# Substitutions in a minibinder against a PucR helix-turn-helix protein

The target was a PucR C-terminal helix-turn-helix domain-containing protein from Mycobacteriales.

Target sequence: MLDTLGPLASDTANDARLRETLRVFLQAGSSYTAAAEKLLLHPNSVRYRVNRAIERRARPIGEDRLEVELALLACKHFQQAVLQAG

Starting binder: SSSEEDEGLSPEEKRERRRRMKKLYKAILKDLKETYAQDKAKLKRLKRQLKSGGLSGSEARKIKAMIKNVKKAMKNTKALIKRLKEKIAAND

Here is the predicted structure of the unmutated complex.
Amino acid sequence: MLDTLGPLASDTANDARLRETLRVFLQAGSSYTAAAEKLLLHPNSVRYRVNRAIERRARPIGEDRLEVELALLACKHFQQAVLQAG
Amino acid sequence: SSSEEDEGLSPEEKRERRRRMKKLYKAILKDLKETYAQDKAKLKRLKRQLKSGGLSGSEARKIKAMIKNVKKAMKNTKALIKRLKEKIAAND
């Protein structure tokens, strides 16, 4: 599951922001305008961050979209669980 | 080769990891179900706005586009819920 994200799964503030942007974008059915509304960003900013996330992952999102989305959700919850326990 | 030293975990540690993954999947499933319910409520509100009348052609087109986007998000969320239920079952 987390292997799905490659470097994008890294525990850094920047990769966390990229993961959240990509997650919201995919959940909205790959809509920049819908994701921008939820993130309170301009659609161009969402597009930029989504492209950066895909580059960081080092491969395109295709037929594995649902697996990518689940991995992003897992990263979010896994990070929260570790931080809350610590 | 794929051996236990690759993970460095005992059988008990592997069992605990599976238990934590199952808890994580169930937490995600709960969040996805809530997202679906919220989108369903939003879809109802948008349909009421469209039905109430008094909208210009431009305003009606914007509401219809929002409805299309919400339906697309709901379809994606439903697919995620199905996939996640399969992973929970396979993890047992």

All structures and effects on binding were predicted by computation, not measured in the laboratory.

## I28V and L80M

The mutant carrying I28V and L80M was predicted to bind worse than the starting design, which remained the baseline. In the binder's first helix, Val28 preserved isoleucine's contacts with target Leu73 and Ala74 and added His77. In the second helix, Met80 still met target Glu69 and Leu70 but lost Leu66. Branched leucine may have filled this largely hydrophobic patch better than flexible methionine.

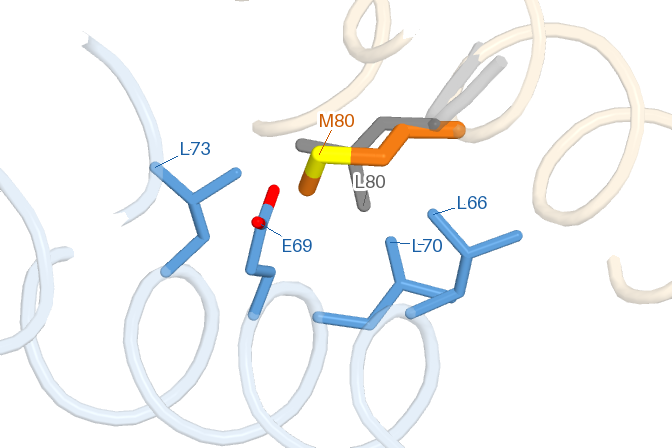
L80M beside target Leu66, Glu69, Leu70 and Leu73, with the old side chain gray, the new one orange and target residues blue. These views use one predicted model apiece and draw its polar contacts as dashes; a bond that most other predictions lack is treated as absent in the text.

## A27S and D31E

Together, A27S and D31E improved predicted binding. Binder Ala27 and Asp31, in the first helix, had only grazed target His77, whereas Ser27 and Glu31 each hydrogen-bonded to it. Glu31 also lay against the histidine and formed a salt bridge with target Lys76. The added hydroxyl and longer acidic side chain probably outweighed a lost contact between binder Leu24 and target Phe78. This mutant became the baseline.

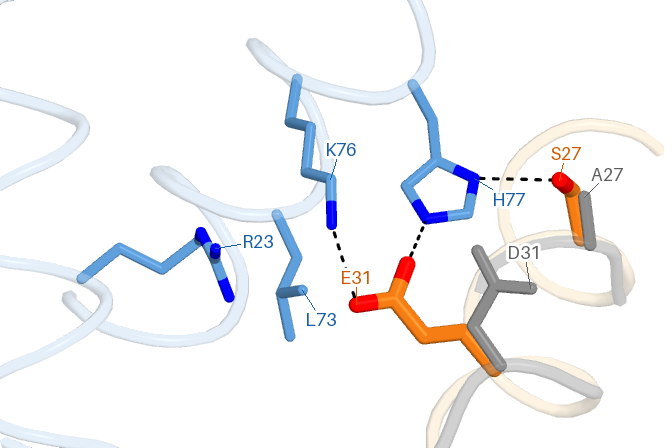
D31E and A27S with target Arg23, Leu73, Lys76 and His77.

## K72R and L84A

With K72R and L84A in the second helix, the binder was predicted to bind better. Arg72, like lysine, touched target Gly29 and hydrogen-bonded to its backbone, while Ala84 gave up leucine's contact with target Leu70. These contacts did not explain the gain. Both substitutions were carried forward, and in this new baseline binder Glu31 also paired with target Arg23.

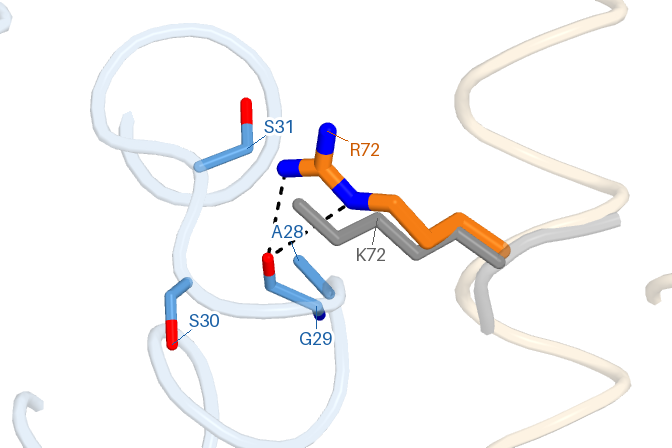
K72R near target Ala28, Gly29, Ser30 and Ser31.

## K47Q and N69S

Predicted binding was essentially unchanged by K47Q and N69S, so neither was kept. Binder position 47 had no stable contact with the target as lysine or glutamine. In the second helix, Asn69 had brushed target Ser31 and Ala34, and serine brushed only Ala34, leaving little at stake.

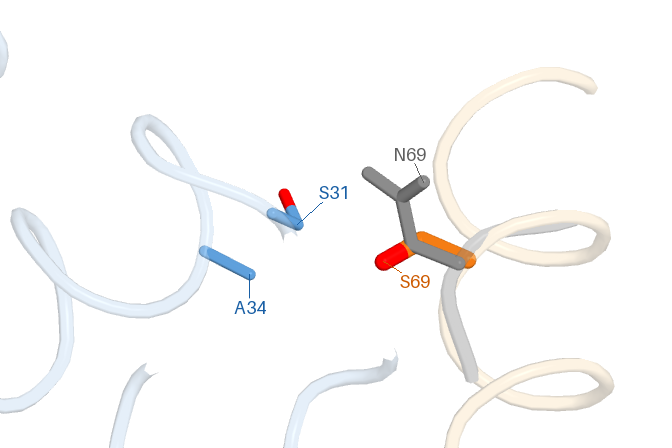
N69S beside target Ser31 and Ala34.

## E31Q and N76L

The E31Q and N76L mutant was predicted to bind far worse and was discarded. No reliable binding arrangement emerged, so its contacts were unknown. Glutamine lacked the charge that paired binder Glu31 with target Arg23 and Lys76, and leucine could not reproduce the hydrogen bond from binder Asn76 to target Glu69. Either loss could have mattered.

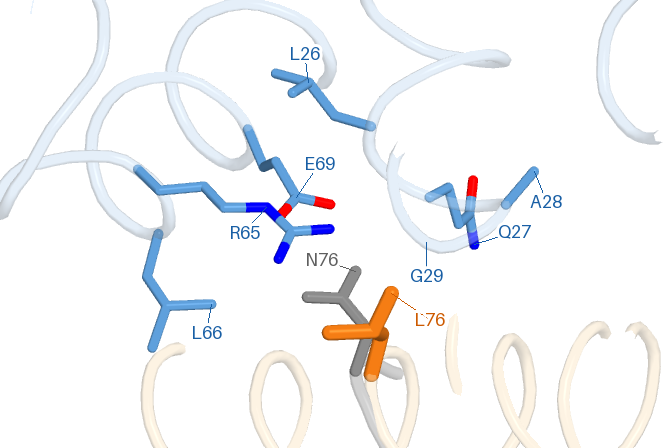
N76L with target Leu26, Gln27, Ala28, Gly29, Arg65, Leu66 and Glu69.

## L24A and E31D

Combining L24A with E31D sharply weakened predicted binding, and the baseline stood. Binder Ala24 touched target Phe78 in place of Ala74 and His77. Asp31 retained the hydrogen bond and packing with His77 but lost the salt bridges to target Arg23 and Lys76. Aspartate, one methylene shorter than glutamate, probably lacked the reach, although the smaller side chain at 24 may also have contributed.

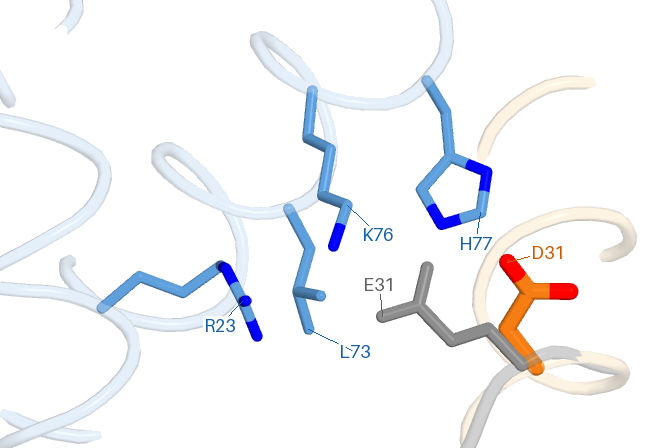
E31D among target Arg23, Leu73, Lys76 and His77.

## L24I and T77P

The mutant with L24I and T77P was predicted to bind worse and was set aside. Binder Ile24 exchanged target Ala74 and His77 for Phe78, and Pro77 lost threonine's faint contact with target Gln27. Binder Tyr25 and Ser27 gained packing against target Leu70 and His77, respectively, but the salt bridge from binder Lys87 to target Glu67 disappeared. Proline, which cannot donate a backbone hydrogen bond, may have distorted the second helix.

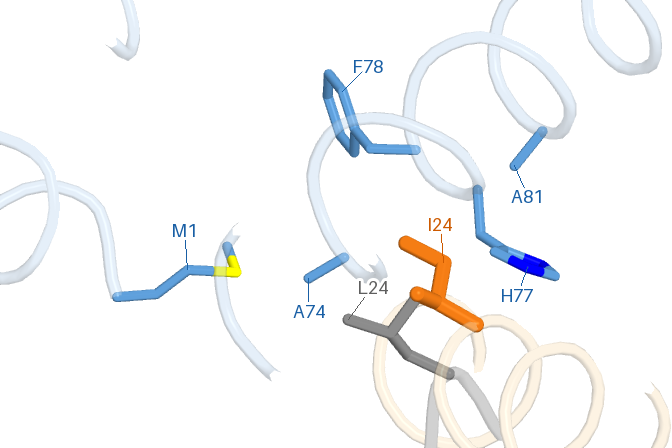
L24I near target Met1, Ala74, His77, Phe78 and Ala81.

## N69S and A79L

Pairing N69S with A79L made no appreciable difference to predicted binding. Binder Ser69 only skimmed target Ala28, Ser31 and Ala34. Leu79, in the second helix, rested against target Leu66 just as alanine had, so its extra bulk found no new partner. The baseline was retained.

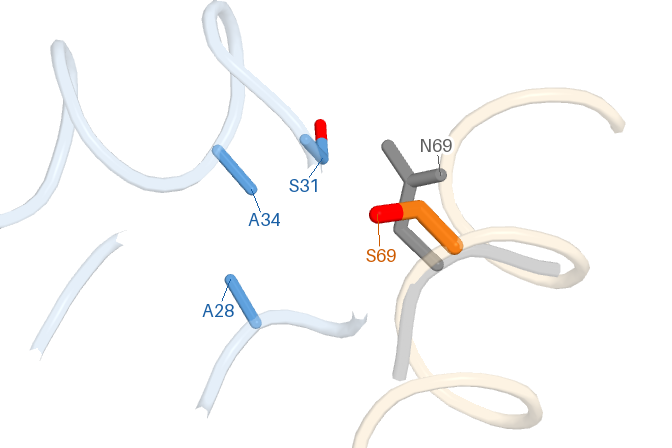
N69S with target Ala28, Ser31 and Ala34.

## T35K and N69S

The T35K and N69S mutant was predicted to bind about as well as the baseline and was not adopted. In the first helix, the longer Lys35 turned threonine's marginal contact with target Gln27 into packing, without a hydrogen bond or salt bridge. Binder Ser69 again just brushed target Ala34.

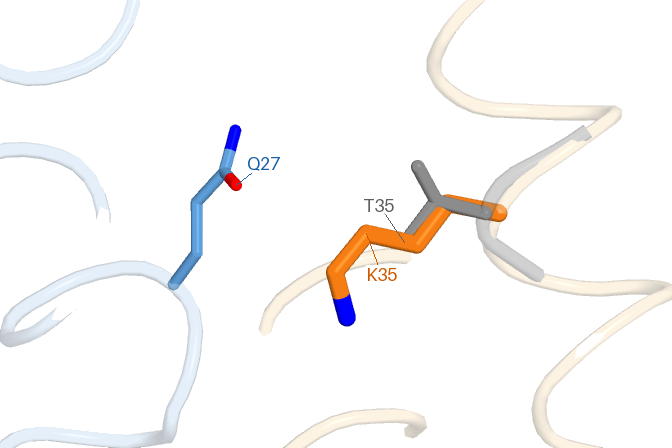
T35K beside target Gln27.

## E4I and L80E

Predicted binding fell steeply with E4I and L80E, and both were dropped. The mutant could not be placed on the target with confidence. Binder Glu4 had occupied a loop with no lasting target contact, whereas Leu80 had nestled against target Leu66, Glu69 and Leu70. L80E was thus the likelier cause, since it would put a negative charge between leucines and beside another acid.

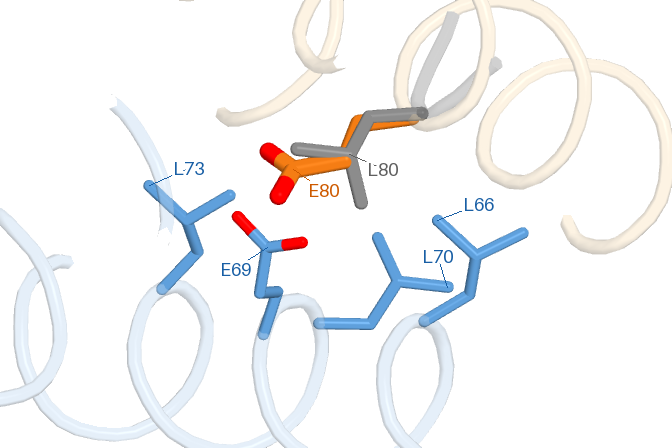
L80E, overlaid on the baseline's pose, with target Leu66, Glu69, Leu70 and Leu73.

## N76F and R83E

A large loss of predicted binding followed N76F and R83E, so the baseline stayed. The binder shifted, and Phe76 met target Leu70 and Ala71 instead of hydrogen-bonding to Glu69. Binder Arg83 had lain along target Leu66 and Leu70 and formed a salt bridge with Glu67, but Glu83 merely grazed Phe78. Also lost were the binder's Ser27 hydrogen bond, Leu80 contact with target Leu70 and Lys87 salt bridge. Aromatic bulk, repulsion from Glu67 or both may have driven the movement.

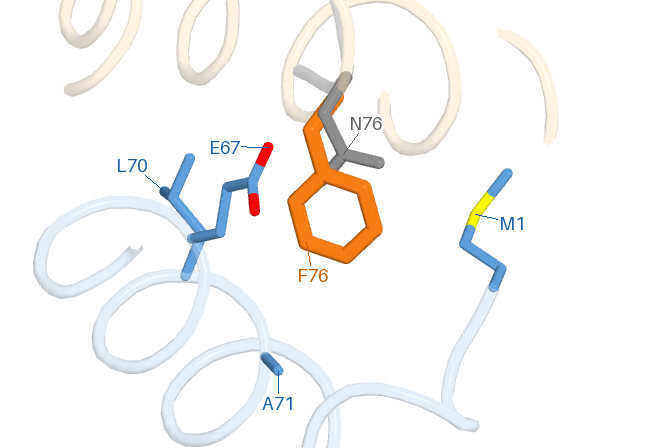
N76F with target Met1, Glu67, Leu70 and Ala71, the old binder overlaid on the new pose.

## E31T and K87Q

The mutant bearing E31T and K87Q was predicted to bind much worse and was rejected. Binder Thr31 scarcely reached target Leu73 and His77, forfeiting glutamate's salt bridges and hydrogen bond. In the second helix, Gln87 lost lysine's salt bridge to target Glu67 and its contact with Leu70. Removing complementary charges from both helices probably accounted for the decline.

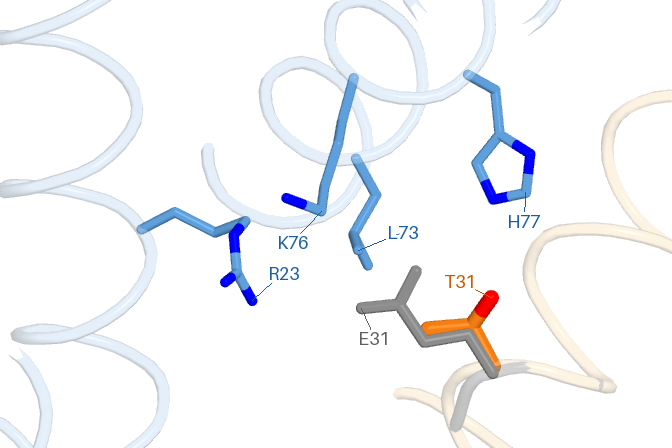
E31T among target Arg23, Leu73, Lys76 and His77.

## I28V and A73T

I28V and A73T left predicted binding about level and were not carried forward. Binder Val28 preserved contact with target Leu73, Ala74 and His77, while Thr73 traded alanine's packing against target Ala28 for a light touch on Gln27. Binder Leu24 and Tyr25 gained hydrophobic contacts, perhaps offsetting the loss of Arg72's hydrogen bond and Arg83's contact with target Leu70. Valine's tolerance here suggested that L80M had caused the earlier decline, though the baselines differed.

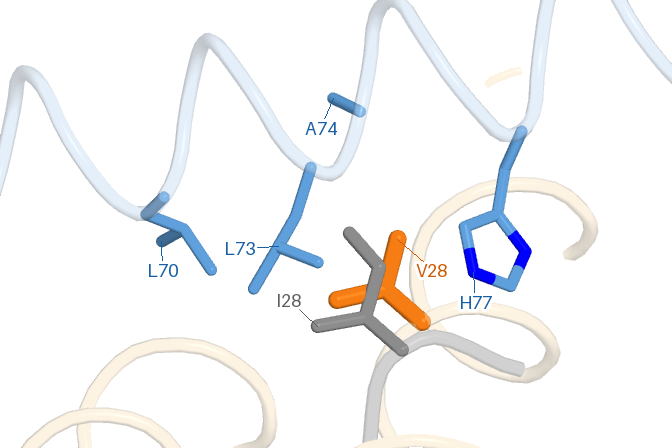
I28V with target Leu70, Leu73, Ala74 and His77.

## R72Q and R83D

Introducing R72Q and R83D gave a mutant predicted to bind far worse, and it was abandoned. No dependable complex was obtained. Binder Arg72 had hydrogen-bonded to the target's Gly29 backbone, and Arg83 had paired with Glu67. Aspartate at 83 would be expected to repel that glutamate, but its effect could not be separated from that of R72Q.

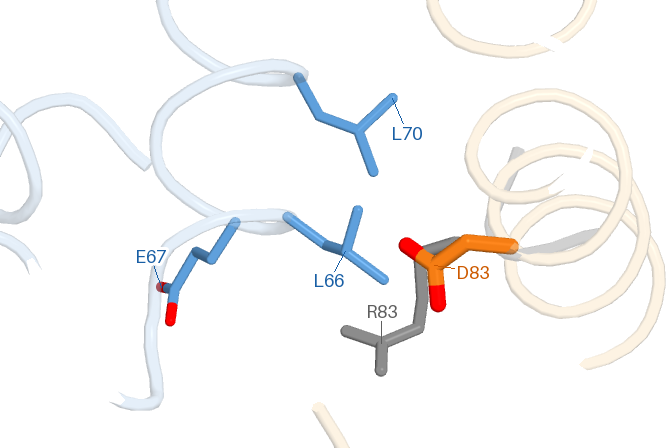
R83D near target Leu66, Glu67 and Leu70.

## S2T and M66L

With S2T and M66L, predicted binding scarcely moved, and the baseline was kept. Binder position 2, in a loop, made no persistent target contact before or after. In the second helix, Leu66 only brushed target Glu37, where methionine had lacked a steady partner. Both positions appeared peripheral.

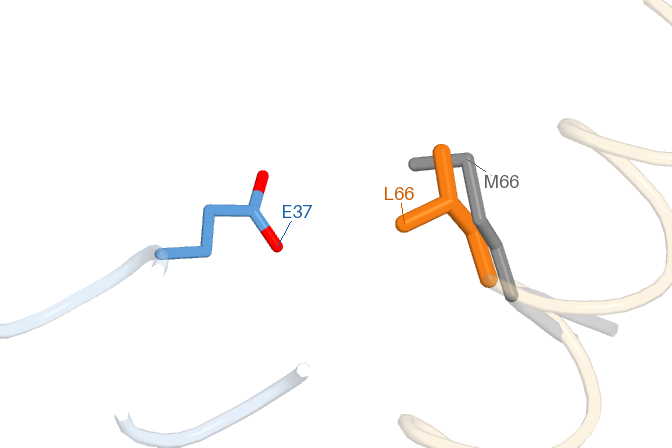
M66L beside target Glu37.

## E31Y and R72Q

The E31Y and R72Q mutant was predicted to bind far worse and was not kept. Binder Tyr31 leaned on target Leu73 and His77 without glutamate's salt bridges or hydrogen bond, and Gln72 no longer hydrogen-bonded to target Gly29. Binder Ser27 lost its hydrogen bond to His77, and Ile28 its packing there, while Leu24 gained target Phe78. The new hydrophobic contacts apparently could not replace the polar ones.

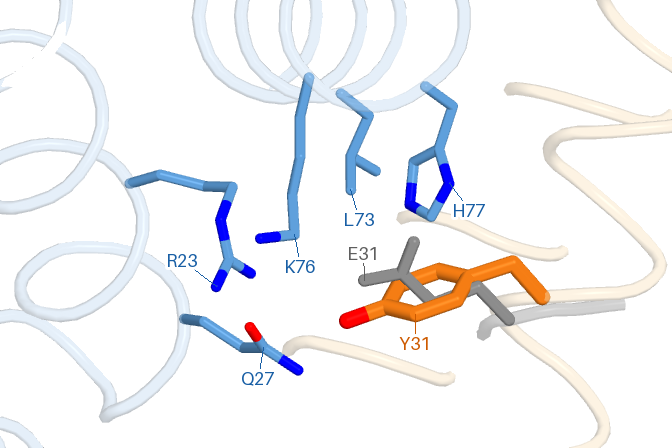
E31Y with target Arg23, Gln27, Leu73, Lys76 and His77.

## The final design and the target's preferences

The best design carried A27S, D31E, K72R and L84A. It had a confidently modelled interface and was predicted to bind far better than the starting design.

Final binder: SSSEEDEGLSPEEKRERRRRMKKLYKSILKELKETYAQDKAKLKRLKRQLKSGGLSGSEARKIKAMIKNVKRAMKNTKALIKRAKEKIAAND

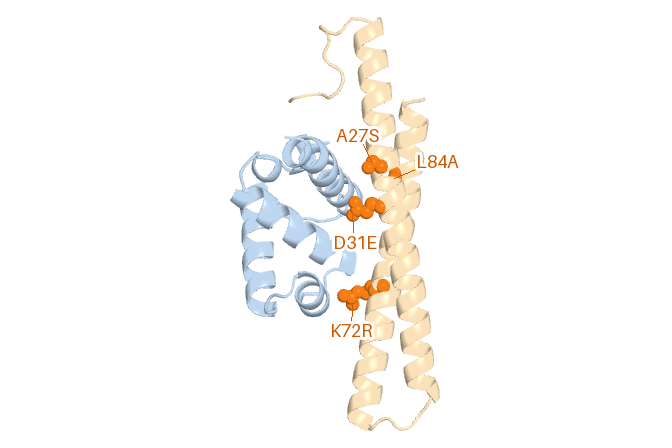
The final complex, with the target pale blue, the binder pale orange and side chains differing from the start as orange spheres.

The predictions favored a hydrophobic center with matched polar groups around it. In the binder's first helix, Leu24, Ile28 and Leu32 covered target Leu73, Ala74 and His77, with valine tolerated at 28. Ser27 hydrogen-bonded to His77, and Glu31 offered both the charge and the length to reach target Arg23 and Lys76. Every mutant replacing Glu31 was predicted to bind far worse, though each carried another substitution.

In the second helix, the predictions favored leucine at 80 against target Leu66 and Leu70, and positive side chains at 83 and 87 facing Glu67. They also favored hydrogen-bond donors, Arg72 for the target's Gly29 backbone and Asn76 for Glu69. Binder positions 2, 35, 47, 66, 69 and 79 tolerated the substitutions tried.

With the caution that all substitutions came in pairs, the predictions argued against shortening or neutralizing binder Glu31, placing acids at 80 or 83, putting bulky hydrophobic residues at 76, and introducing proline into the second helix.